Interviewer: This nanobody covers a surface of strands, helices and loops on an SRPBCC domain-containing protein from Microbacteriaceae.

The target is: MSAEFEIAVEREFPATPEQVWQAVTAETSAWLFPSEDMTGEELVFERPTHHVNRMEGPDGWFNQLEQIIEPRPNGRSFMRWQHSGVFPGDPAEGDDQEDGIRQHTVFYLHTLAEYLEHFTGRPVVFADIPGPESSMAPDSFEVLRAALGVAADAPVGAAASAAMAGLDGAIVDYNTANFIGLRTDAALYRFFGRNAFGGPVGMTVHHFAGAAAETLAATYQEWLTGLYAA

The starting binder is: QLQLVETGGGLVKPGGSLRLSCVVSGFTDGNTILAWVRQAPGKELEWVSSINTGSGFTYYEDSVKGRFTISTDNAKNTLYLQMSSLKPEDTAVYYCARGHANFPPPMYWGQGTQVTVSS

How are mutations judged?

Designer: Every structure and outcome is a computed prediction, not a measurement. Each design is compared with the best so far, the reference. Numbering is sequential along each chain, with no antibody scheme.

Interviewer: Binder T32, in CDR1, has no stable target contact. How would T32→Y fare?

Designer: Likely better than the start, so it becomes the reference. Tyrosine finds no stable partner either, but neighbouring N31 now meets target P130, suggesting an indirect benefit.

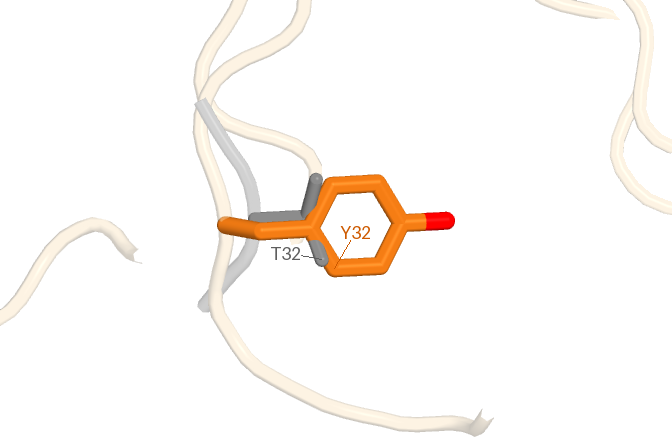
T32→Y, with the old side chain gray and the new orange; target residues, otherwise blue, are too distant to draw. Throughout, dashed lines are the polar contacts of just the one model drawn; the text goes by what most predictions agree on, which may be fewer bonds.

Interviewer: In CDR3, N102 touches target F33 and hydrogen-bonds to target Y108, D128 and R194, while M107 grazes target M55 and W61. Does N102→Y/M107→P strengthen or weaken the complex?

Designer: It weakens the predicted complex greatly. No reliable binding arrangement emerges. Tyrosine may disrupt the polar network, or proline may distort the loop.

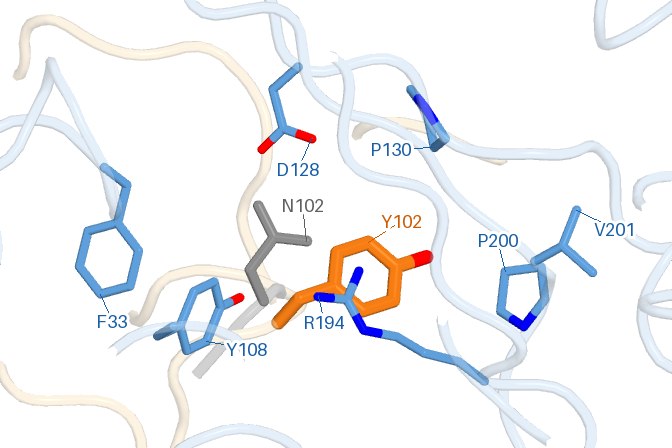
N102→Y laid onto the earlier pose, near target F33, Y108, D128 and R194.

Interviewer: P106 in CDR3 brushes target W61 and N63. Does P106→G compromise recognition?

Designer: No, predicted recognition is about the same, and proline stays. Glycine lightly touches those residues and target M55, so the ring seems to contribute little.

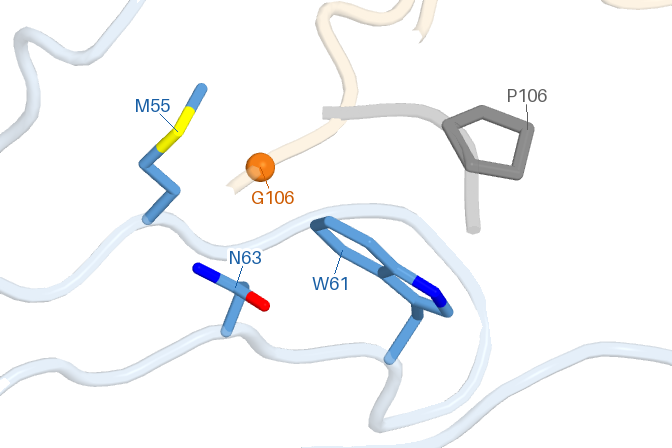
P106→G near target M55, W61 and N63, with the old binder laid onto the new pose.

Interviewer: F57 in CDR2 rests against target E133 and M136. Which binds more tightly, F57→I or the reference?

Designer: The variant, by a large predicted margin, and it becomes the reference. Isoleucine keeps both contacts and adds target P200. Binder Y59 reaches target M136 and the G198 backbone, and N102 gains a backbone hydrogen bond to target R194. The smaller, branched side chain may let its surroundings settle closer.

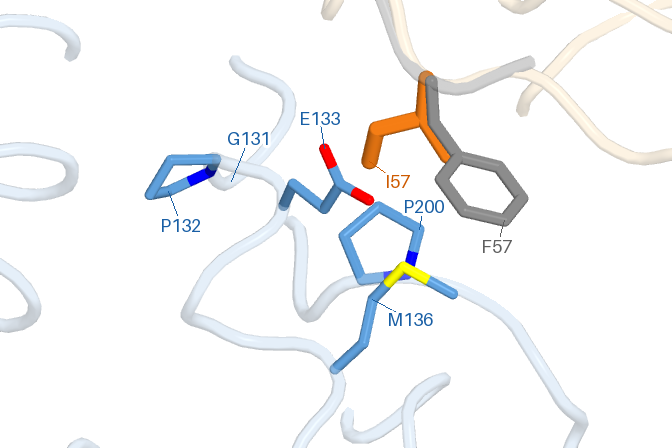
F57→I beside target E133, M136 and P200.

Interviewer: Binder Y32 now skims target D37. Is binding gained or reduced with Y32→H?

Designer: Reduced, in the prediction. Histidine still skims D37, but Y59 loses its bond to target G198, and N102 its backbone bonds to target Y108 and R194. The larger tyrosine ring may help position the loops.

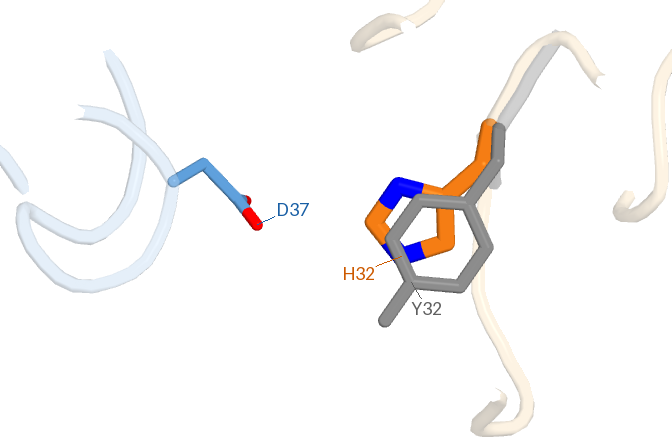
Y32→H beside target D37.

Interviewer: P105 in CDR3 sits against target H83 and I101. In which direction does Y32→V/P105→T push binding?

Designer: Predicted binding goes down. Valine has no lasting contact, threonine only grazes target N63, and binder F103 leaves target I101. Looser packing may be responsible, though neither mutation is tested alone.

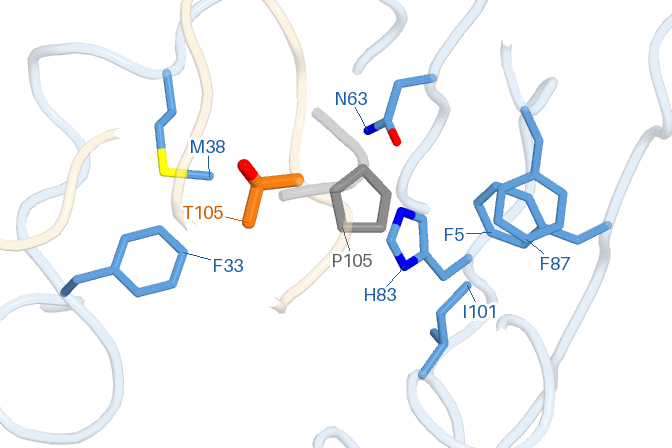
P105→T near target N63, H83 and I101.

Interviewer: M107 in CDR3 now lies against target W61. How would a binder carrying M107→I fare?

Designer: Likely worse than the reference. Isoleucine keeps W61, but P105 leaves target I101, and hydrogen bonds to target G198 and Y108 disappear. Branching near the backbone may suit this loop less than flexible methionine does.

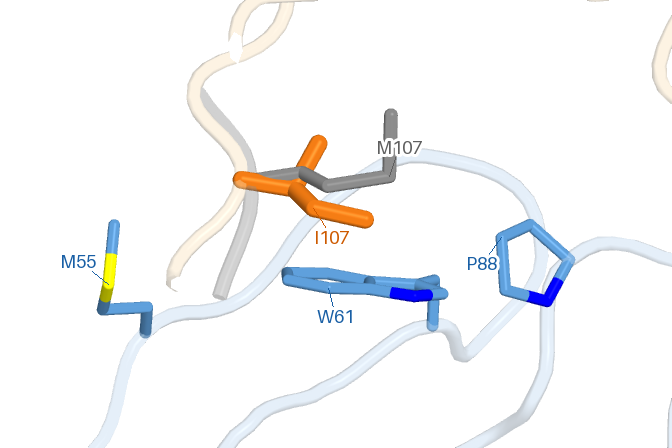
M107→I near target M55, W61 and P88.

Interviewer: N31 in CDR1 hydrogen-bonds to target D128 and touches target P130. Changing it along with that methionine, does N31→P/M107→E strengthen the complex?

Designer: It is predicted to weaken it greatly. Proline touches D128 but cannot donate the bond. Glutamate trades target W61 for M38 and M55, and binder R98 loses its salt bridge to target D37. Added negative charge may be unwelcome near that acidic loop, but either mutation could be responsible.

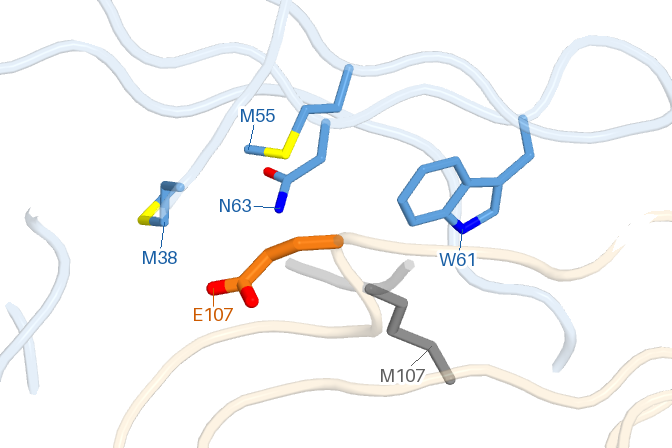
M107→E near target M38, M55 and W61.

Interviewer: Y32→K puts a positive charge where tyrosine skims target D37. Does that compromise recognition?

Designer: Yes, predicted recognition suffers. Lysine forms a salt bridge with D37, but binder Y108 switches its hydrogen bond from that residue's backbone to target E36's, and P105 and P106 lose packing. The charge pair apparently fails to repay the disturbance to CDR3.

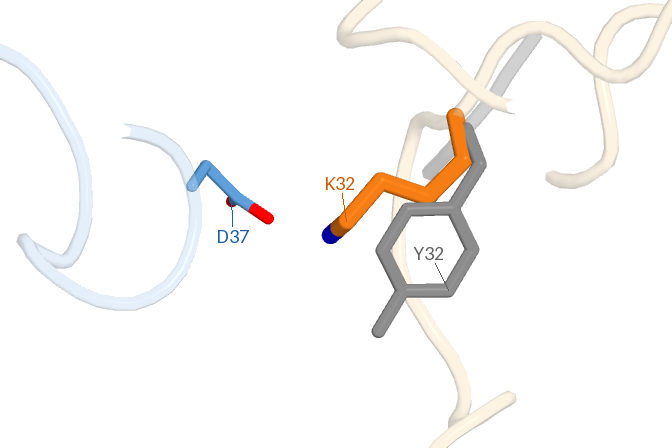
Y32→K beside target D37.

Interviewer: Y59 in CDR2 contacts target M136 and G198, and M107 still meets target W61. Is binding gained or reduced with Y59→V/M107→I?

Designer: Predicted binding is sharply reduced. Valine holds no stable contact, and isoleucine only brushes target M55. Since M107→I alone costs less, tyrosine's reach and hydroxyl probably matter.

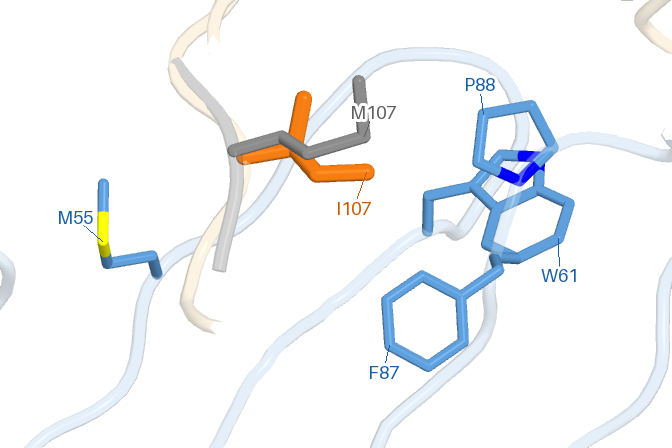
M107→I near target M55, W61, F87 and P88.

Interviewer: I57 contacts target E133, M136 and P200. Binder Y108, in CDR3, bonds to the target backbone at D37 and T39 and leans on M55. Which way does I57→R/Y108→D push binding?

Designer: Steeply downward in the prediction, and the binder shifts. Arginine keeps only M136, aspartate scarcely reaches T39 and M55, and N31 loses target D128. Both charged replacements seem poorly suited to these packing sites, though their effects cannot be separated.

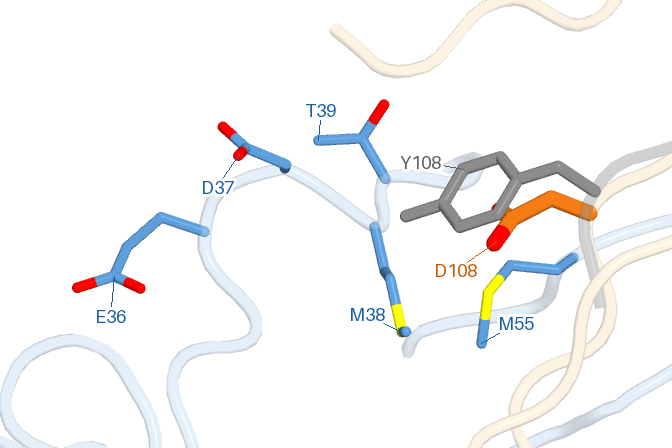
Binder Y108→D near target D37, T39 and M55.

Interviewer: H100 in CDR3 rests on target F33. How would H100→R fare?

Designer: Likely on par with the reference, so histidine stays. Arginine keeps F33 and forms salt bridges with target D37 and D128, but Y59 loses target M136 and G198. Gains and losses may cancel.

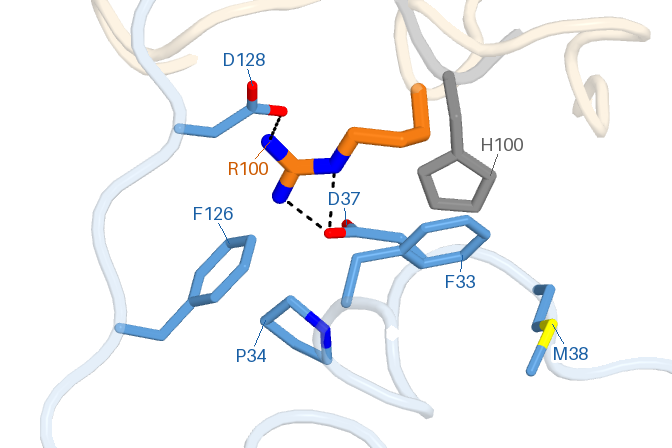
H100→R near target F33, D37 and D128.

Interviewer: In CDR2, N52 has no consistent partner and G54 grazes target P130. Which binds more tightly, N52→E/G54→L or the reference?

Designer: The variant is predicted to, and both mutations carry forward. L54 and neighbouring S55 settle against P130, while E52 brushes target P200. Nonpolar cover for the P130 ring is a plausible reason, but neither mutation can take sole credit.

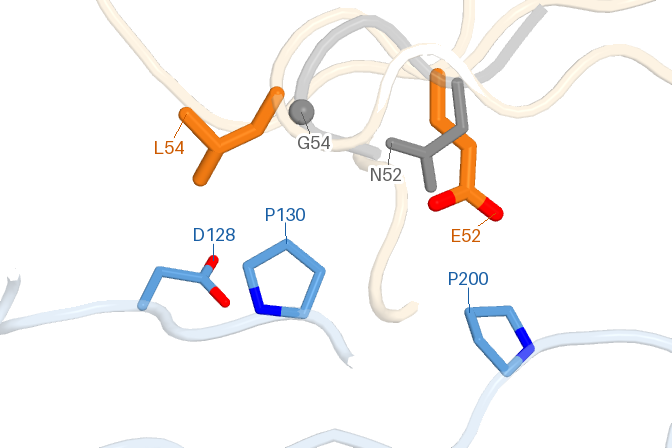
N52→E/G54→L near target D128, P130 and P200.

Interviewer: With L54 on target P130, and I57 on target E133, M136 and P200, does L54→P/I57→V strengthen or weaken the complex?

Designer: It greatly weakens the modelled complex. Proline hardly reaches P130, valine keeps only E133, and binder P105 and P106 lose packing. The shorter side chains probably leave this surface underfilled.

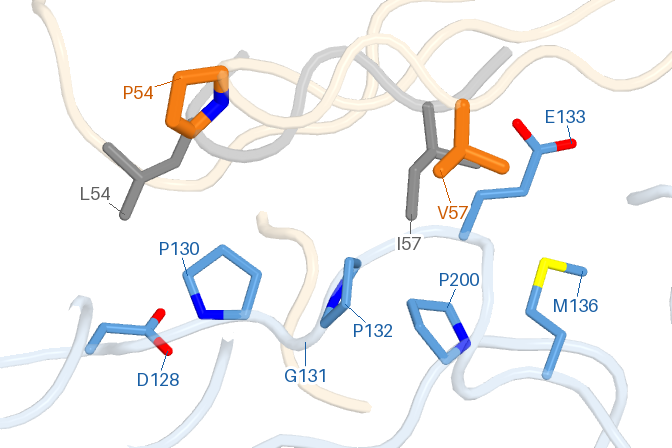
L54→P/I57→V near target P130, E133, M136 and P200.

Interviewer: L54 covers target P130, and P105 meets target H83 and I101. Does L54→W/P105→L compromise recognition?

Designer: Yes, predicted recognition suffers badly. Tryptophan keeps P130, but neighbouring S55 loses it. Leucine contacts target F5 and F87 instead, and N102 loses its backbone bond to target R194. Extra bulk or lost proline rigidity could explain it.

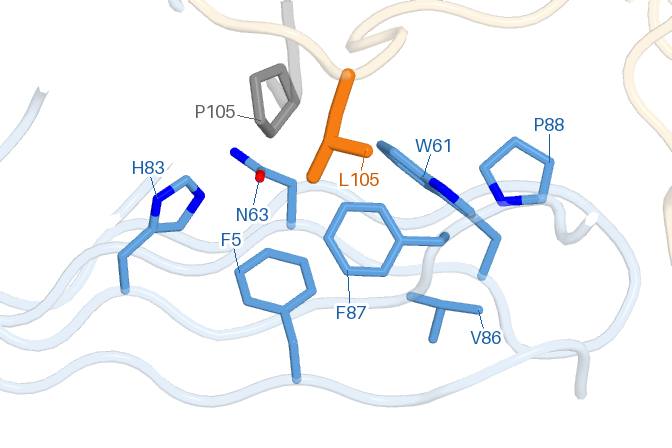
P105→L near target F5, H83 and F87.

Interviewer: Which design ranks highest overall?

Designer: T32→Y/N52→E/G54→L/F57→I, predicted to be far better than the start, with a confidently modelled interface.

Its sequence is: QLQLVETGGGLVKPGGSLRLSCVVSGFTDGNYILAWVRQAPGKELEWVSSIETLSGITYYEDSVKGRFTISTDNAKNTLYLQMSSLKPEDTAVYYCARGHANFPPPMYWGQGTQVTVSS

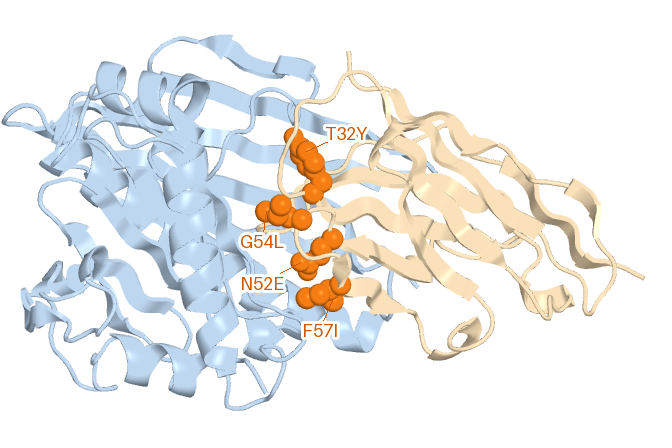
The whole final complex, with the target pale blue, the binder pale orange and the changed side chains as orange spheres.

Interviewer: What does this target want from a binder?

Designer: The predictions favor medium-sized aliphatic side chains in CDR2: I57 against target M136 and P200, and L54, accompanied by E52, against target P130. They favor tyrosine at binder positions 32 and 59, and flexible M107 against target W61.

Paired mutations suggest, less directly, keeping N31 and N102 for hydrogen bonds to target D128, compact P105 against target H83 and I101, and binder Y108 against target T39 and M55. Untested contacts include aromatic F103 against target F33 and I101, and framework L45, Y95 and W109 around target P58.

The predictions argue against trimming binder positions 54 and 57 together, enlarging 54 and 105 together, or adding salt bridges at the expense of existing packing and hydrogen bonds.